Engineer: My target is a cytochrome P460 family protein from Oceanospirillaceae: MIKIICSQSTKLACLLALLTASVLNTTYAEDLPSPAKFNTDNELILPLNYREWVQVGSNVSPNELNNGKAPFNEMRTIYMDRGAFQHWKKTGKFRKGTLLLKEVMSAERYKGLTGSGYAAGDVVAVAGMLKDSEKFANEPGNWGFFRYPKLDNSELFQKTSKQFPTGKCSGCHVSGAQDDMVFTQHYPVLTDSKGTGRVAVPVE

My starting nanobody is: QLQLVESGGGLVQAGGSMRLSCAASGSIYSYIMGWHRQAPGKQRELVAAIRLGRTYYDDSVKGRFTISRDNTKNTVYLQMNSLKVEDTAVYYCARGFGYGDIDFYWGQGTQVTVSS

Structure prediction before any mutation:
């Protein structure tokens, strides 16, 4: 009984309560909020730290493999916001506020000592998808789509994006994506970690 | 909404030339601008594309067709020379952001008919 052990157990209970409060506060501090922010014109602001997020995928689309559907050699790097990735590893689901950003780069052919390949060149475009069941209630999977092209005759990218009109981007994501509009079938970081917590190669 | 309006199609004899134009209501600079064609009973196919300083041509038109653009007029052109009967199709202008991003905008198309 608590009263029977209060003199010595009260000191221990207070220490445990301080430890549990610290653990709980640390746990709340480790739940990262969504990086999605809109300006006063309801445009999604490109988070400039996205290269510090989780790189969940990369792919290359060389013209030689795409029979005219990929007229330029392109590489892509896909970043997922860190809080959304923490949620995904635990639950296998994309939380409200999940933001995925895709850098599209030219794919430059090179000759190496052991063969030819492709390497990333300049970034030519940035695109985004944001999950929000309230803002995008009428969109498939509650995803909004966003674009950040270069400004005309400039190497600078557009800083904000309006949502694409309903239906313009979502059709191929509906038909081609394995998990909730996301092409996870191409992203081992996501497939390995889905609801499992695995975030590295398996080791002994 | 972005609008794409094609013009310049019509009837031409084999061996002749024709220039198609596509006027965009917004920027084309950093986007993929493409000409596609659809012949009767066939699927729409990419013919030529341009992005920044790079161009692409389908093998069936290399050396005969030239894609170009005027960024100040937001207009893309397709110069078609040495036309063949098999070039007969509806030609569509399209703007895309990148592969895997499906934000293609399409024009209504312009008919090109090459007679023998």
């Amino acid at each position: 009984m608590i009263k029977i052990i209060c003199s010595q157990s009260t000191k221990l209970a207070c220490l445990l309560a301080l430890l549990t409060a610290s653990v709980l506060n640390t746990t709340y501090a480790e739940d990262l909020p969504s990086p999605a922010k809109f300006n006063t014109d309801n445009e999604l602001i490109l988070p400039l730290n996205y290269r510090e997020w989780v790189q969940v995928g990369s792919n290359v689309s060389p013209n030689e493999l795409n029979n005219g559907k990929a007229p330029f050699n392109e590489m892509r790097t896909i970043y997922m916001d860190r809080g959304a990735f923490q949620h995904w590893k635990k639950t296998g689901k994309f939380r409200k506020g999940t933001l995925l950003l895709k850098e599209v780069m030219s794919a430059e052919r090179y000759k190496g000592l052991t063969g030819s390949g492709y390497a990333a060149g300049d970034v030519v475009a940035v695109a985004g998808m944001l999950k929000d069941s309230e803002k995008f209630a009428n969109e498939p999977g509650n995803w909004g789509f966003f674009r950040y092209p270069k400004l005309d005759n400039s190497e600078l990218f557009q800083k904000t994006s309006k949502q694409f009109p309903t239906g313009k981007c979502s059709g191929c994501h509906v038909s081609g994506a394995q998990d909730d509009m996301v092409f996870t079938q191409h992203y081992p970081v996501l497939t390995d970690s889905k609801g499992t917590g695995r975030v590295a190669v398996p080791v002994e | 909404q972005l609008q794409l309006v094609e013009s310049g199609g019509g009837l031409v004899q084999a061996g002749g030339s024709m220039r198609l134009s596509c006027a965009a209501s917004g920027s084309i600079y950093s986007y993929i601008m493409g000409w596609h064609r659809q012949a009767p009973g066939k699927q729409r196919e990419l013919v030529a594309a341009i992005r920044l300083g790079r161009t692409y041509y389908d093998d069936s038109v290399k050396g005969r067709f030239t894609i170009s653009r005027d960024n100040t007029k937001n207009t893309v052109y397709l110069q078609m020379n040495s036309l063949k009967v098999e070039d007969t199709a509806v030609y569509y202008c399209a703007r895309g952001f990148g592969y895997g991003d499906i934000d293609f905008y399409w024009g209504q198309g312009t008919q090109v008919t090459v007679s023998s």

How does it sit?

Analyst: The structures are computed, so every binding effect is a prediction rather than a measurement. Numbering is sequential along each chain. The binder's CDR1 lies along the target loop from Pro149 to Asn153, while CDR2 gathers around target Pro71 and Phe72. In CDR3, Phe97 rests on the target strands carrying Val126 and Tyr148.

Engineer: Does Y31R/Y99F reduce the binder's hold?

Analyst: Yes, the predicted hold is greatly reduced. In the parent, Tyr31 lies against target Pro149, and Tyr99 against target Lys69 and Ala70. The mutant cannot be placed reliably, and neither substitution can be blamed individually.

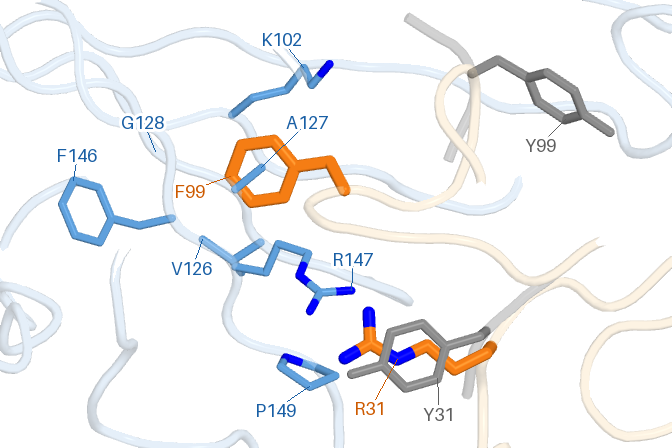
Y31R/Y99F is overlaid on the parent's pose, with old side chains gray, new ones orange and target residues, including Arg147 and Pro149, blue. Here and below, any dashes link polar atoms that lie close in one sampled model; the text goes by what most predictions agree on, which may be fewer bonds.

Engineer: Would ordering Y29W give me a better binder?

Analyst: Yes, a better one is predicted, and it becomes the parent. Tryptophan keeps this CDR1 position's packing against target Asp152 and Asn153 and adds a hydrogen bond to the Ser154 backbone. The larger ring, with its NH donor, plausibly reaches more of the loop.

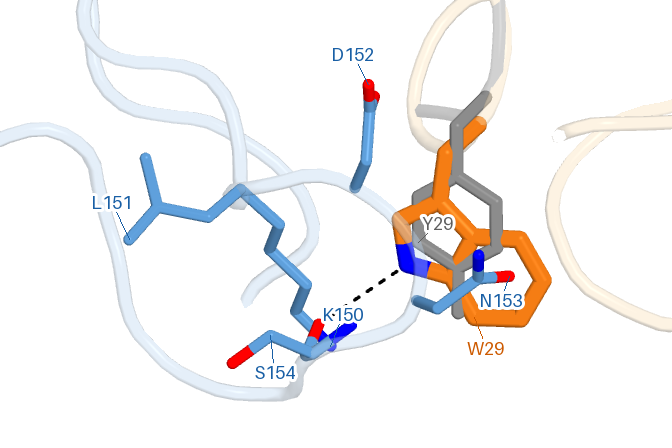
Y29W is shown beside target residues Lys150 through Ser154.

Engineer: Does I32L improve recognition of the target?

Analyst: No, predicted recognition worsens. Ile32 in CDR1 touches target Phe72, and the leucine mutant has no dependable pose. Both side chains are hydrophobic and equal in size, so the branching may matter.

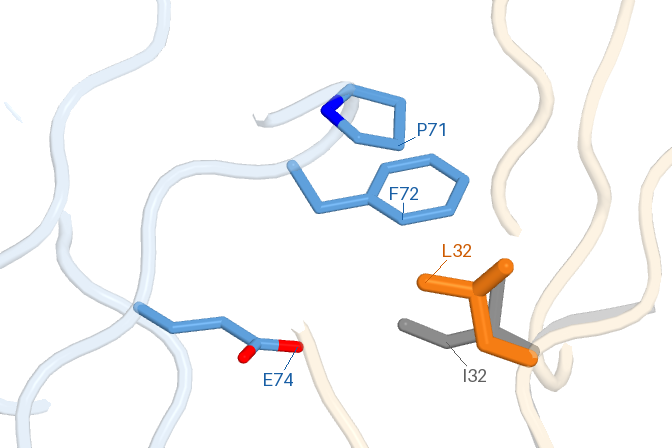
I32L is shown with target Pro71, Phe72 and Glu74.

Engineer: Does S27G/G98R loosen the hold?

Analyst: Yes, the modelled hold is far weaker. Ser27 in CDR1 hydrogen-bonds to target Asp152, while Gly98 in CDR3 only grazes target Glu74. The mutant's placement is uncertain; losing the hydroxyl, adding arginine's bulk, or both could be responsible.

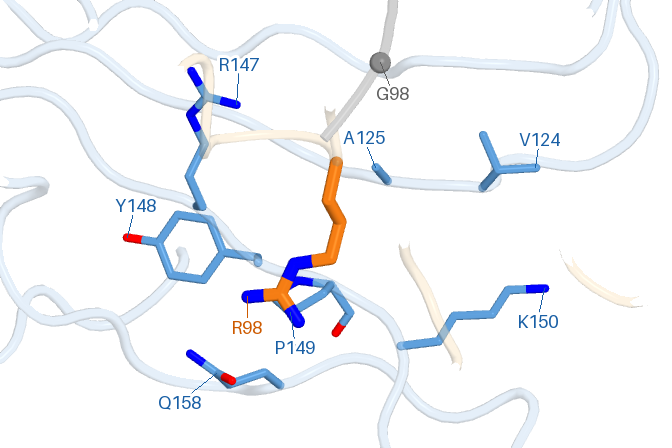
G98R is overlaid on the parent's pose, with target Val124, Arg147 and Tyr148.

Engineer: Would Y99T/D103T be a better binder to order?

Analyst: No, it is predicted to be worse. In the current parent's CDR3, Tyr99 spans target Ser61, Asn66, Lys69 and Ala70. Of these, threonine keeps only Ala70, and it loses the backbone bond to target Arg76, though it gains hydrogen bonds to Glu74 and the Phe72 backbone.

Binder Thr103 trades a salt bridge with target Arg147 for a hydrogen bond and leaves target Phe164. Framework Asn71 also loses its bond to target Asn153. Either substitution could account for the decline.

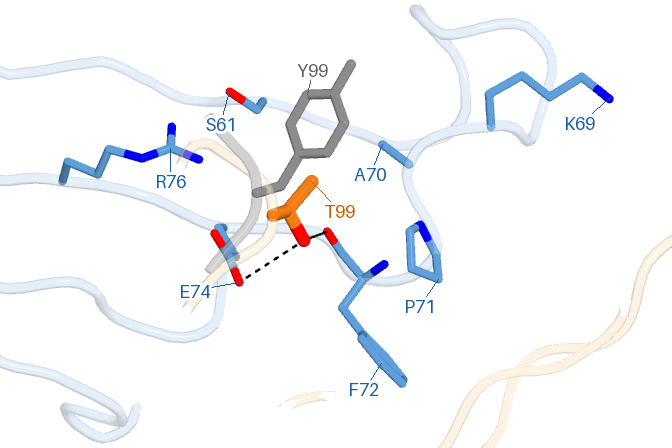
Y99T is shown with target Ser61, Ala70, Phe72, Glu74 and Arg76.

Engineer: Does G98R alone confer improved recognition?

Analyst: No, computed recognition is far worse. Glycine's light touch on target Glu74 gives way to no trustworthy pose. Arginine therefore does harm without S27G, perhaps because its length or charge cannot be accommodated.

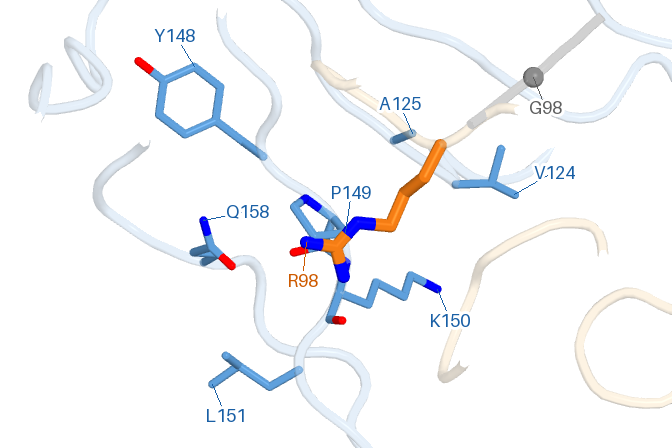
G98R is overlaid on the parent's pose, with target Val124, Tyr148 and Leu151.

Engineer: Does R54I weaken the hold?

Analyst: Yes, the predicted hold is reduced. Arg54 in CDR2 lies against target Phe72 and forms a salt bridge with Glu108. The mutant's contacts are unresolved, but isoleucine cannot pair charges, which may explain the loss.

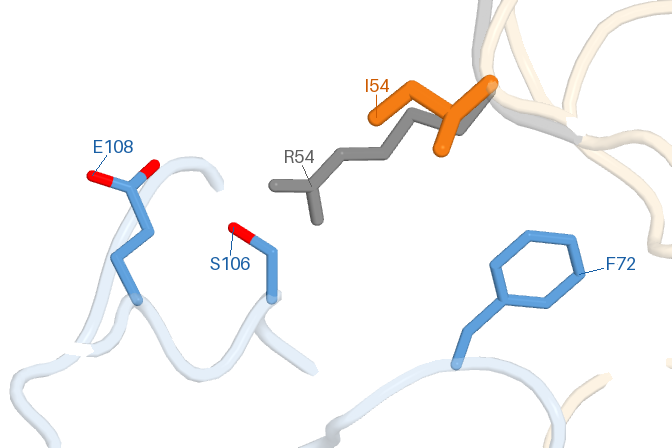
R54I is shown with target Phe72, Ser106 and Glu108.

Engineer: Would R51K give me a better binder?

Analyst: No, a far worse one is expected. Arg51 in CDR2 contacts target Phe72 and Val124 and pairs with Glu74. Lysine keeps the charge yet yields no reliable pose, suggesting that arginine's reach or flat guanidinium group matters.

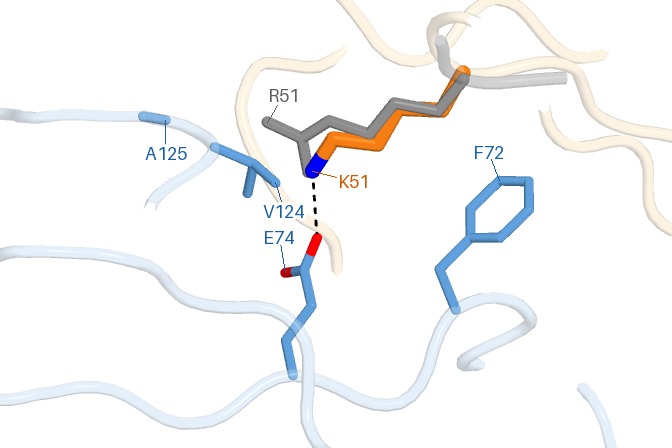
R51K is shown with target Phe72, Glu74 and Val124.

Engineer: Does W29N improve recognition?

Analyst: No, predicted recognition falls sharply. Binder Trp29 covers target Asp152 and Asn153 and bonds to the Ser154 backbone, whereas the mutant cannot be positioned with confidence. Asparagine can also donate hydrogen bonds, so the missing aromatic surface is the likelier cause.

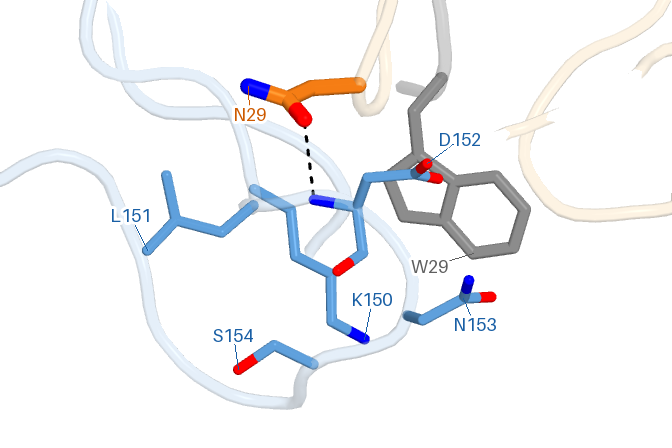
W29N is shown beside target residues Lys150 through Ser154.

Engineer: Does A49K reduce the hold?

Analyst: Yes, the computed hold is much weaker. Ala49 in CDR2 nestles against target Pro71 and Phe72. No credible pose emerges with lysine, which is probably too long and polar for that hydrophobic spot.

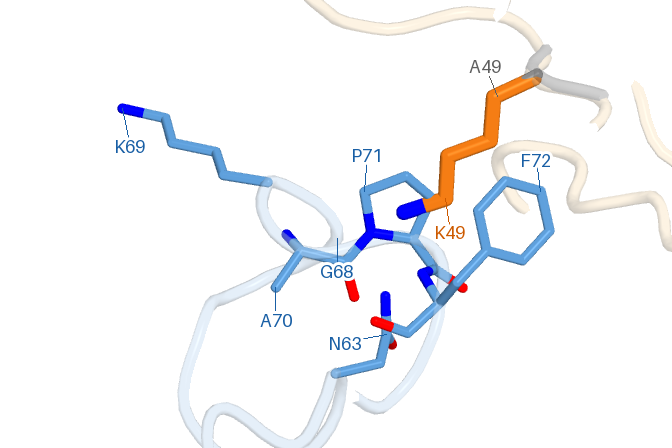
A49K is overlaid on the parent's pose, with target Ala70, Pro71 and Phe72.

Engineer: Would ordering G98S/Y99F improve on what I have?

Analyst: Yes, it is a better binder by prediction, and both substitutions join Y29W in the parent. Where glycine brushed target Glu74, Ser98 packs against target Val104. Phe99 loses tyrosine's hydrogen bond to target Asn66 but retains the ring packing and its backbone bonds to target Glu74 and Arg76.

The hydroxyl seems dispensable, although neither substitution earns separate credit. This also casts suspicion on Y31R in the earlier pairing.

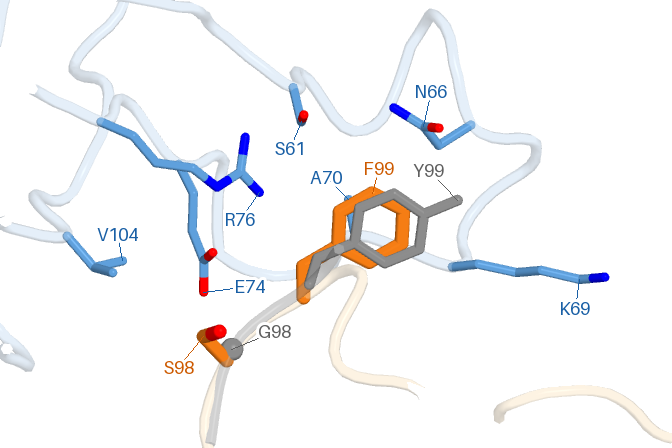
G98S/Y99F is shown with target Asn66, Glu74, Arg76 and Val104.

Engineer: Does W29Y confer improved recognition now?

Analyst: No, predicted recognition is about the same, and the parent keeps Trp29. Tyrosine still meets target Asp152 and Asn153 but gives up Lys150 packing and bonds to the Leu151 and Ser154 backbones. The contacts do not explain why tryptophan's earlier advantage disappears here.

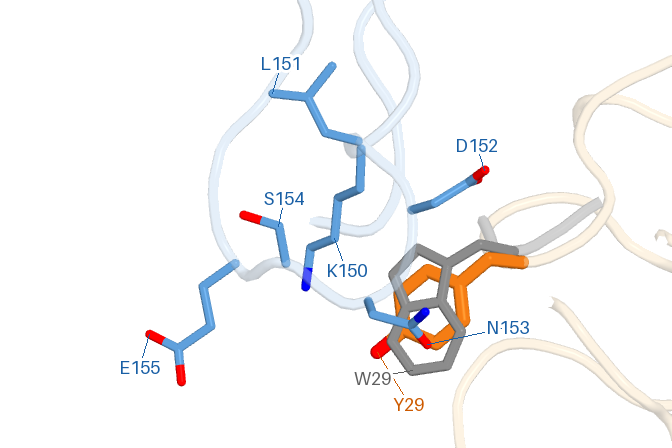
W29Y is shown beside target residues Lys150 through Glu155.

Engineer: Does S27H/G96Q loosen the hold?

Analyst: No, the modelled hold becomes firmer, and this mutant is the new parent. His27 hydrogen-bonds to target Asp152 as serine did, and also packs against it. Position 96 in CDR3 makes no consistent target contact before or after. The added packing may help, or glutamine may shape the loop; their effects are not separated.

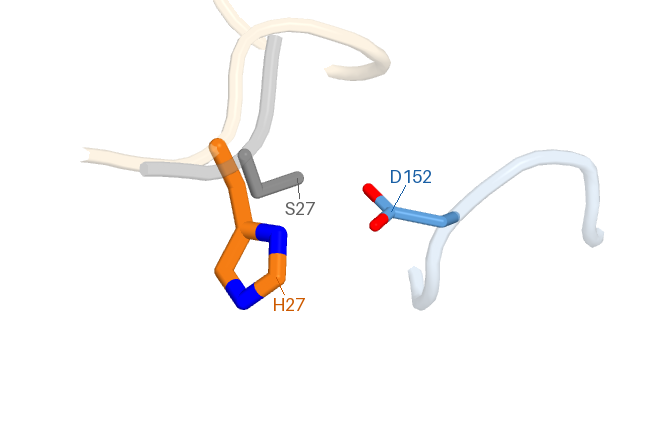
S27H is shown with target Asp152.

Engineer: Would S30W/A49W give me a better binder?

Analyst: No, a far worse one is predicted. Ser30 in CDR1 touches target Lys150 and bonds to its backbone, while binder Ala49 fits against target Pro71 and Phe72. The mutant has no convincing placement, and tryptophan could crowd either site.

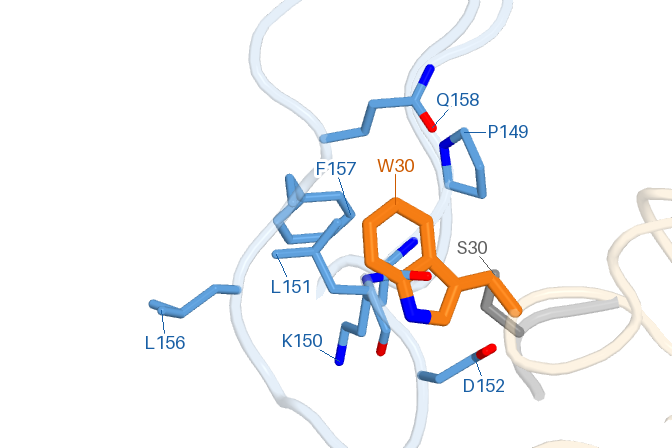
S30W is overlaid on the parent's pose, with target Pro149, Lys150 and Leu151.

Engineer: Does Y105D improve recognition?

Analyst: No, computed recognition worsens. Tyr105 in CDR3 only skims target Phe164 and Lys168, and aspartate makes no lasting contact. Binder Asp103 gains an Arg147 salt bridge and Lys168 packing on the target but leaves Phe164, while binder Phe97 loses target Tyr148. Tyrosine may therefore support the loop's arrangement.

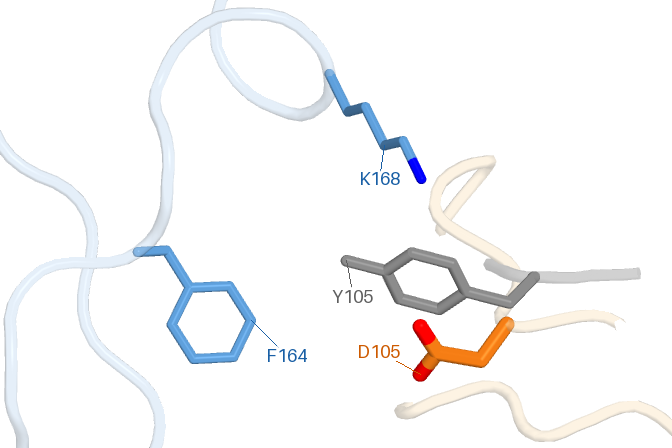
Y105D is shown with target Phe164 and Lys168.

Engineer: Which design is best overall?

Analyst: S27H/Y29W/G96Q/G98S/Y99F has a confidently modelled interface and is predicted to bind far better than the start. Its sequence is: QLQLVESGGGLVQAGGSMRLSCAASGHIWSYIMGWHRQAPGKQRELVAAIRLGRTYYDDSVKGRFTISRDNTKNTVYLQMNSLKVEDTAVYYCARQFSFGDIDFYWGQGTQVTVSS

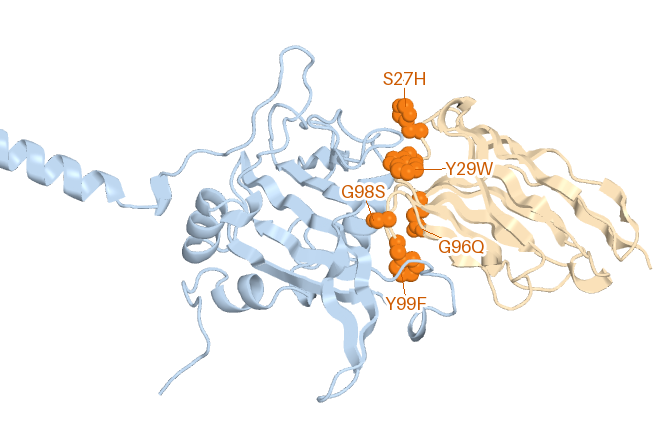
The final complex shows the target in pale blue and the binder in pale orange, with side chains that differ from the start as orange spheres.

Engineer: What does this target want from a binder?

Analyst: The predictions favor an aromatic residue at binder position 29 against target Asp152 and Asn153. Around target Phe72, they favor the binder's branched Ile32 and small Ala49, with Arg51 and Arg54 reaching target Glu74 and Glu108.

In CDR3, they favor a small residue at 98, probably an aromatic at 99, and retaining Tyr105. Binder Phe97 packs broadly, though no mutant tests it. G98S/Y99F and S27H/G96Q are supported only as pairs.

They disfavor long, positive side chains at binder positions 49 and 98, asparagine at 29, isoleucine at 54 and aspartate at 105. Even the conservative I32L and R51K are predicted to cost binding.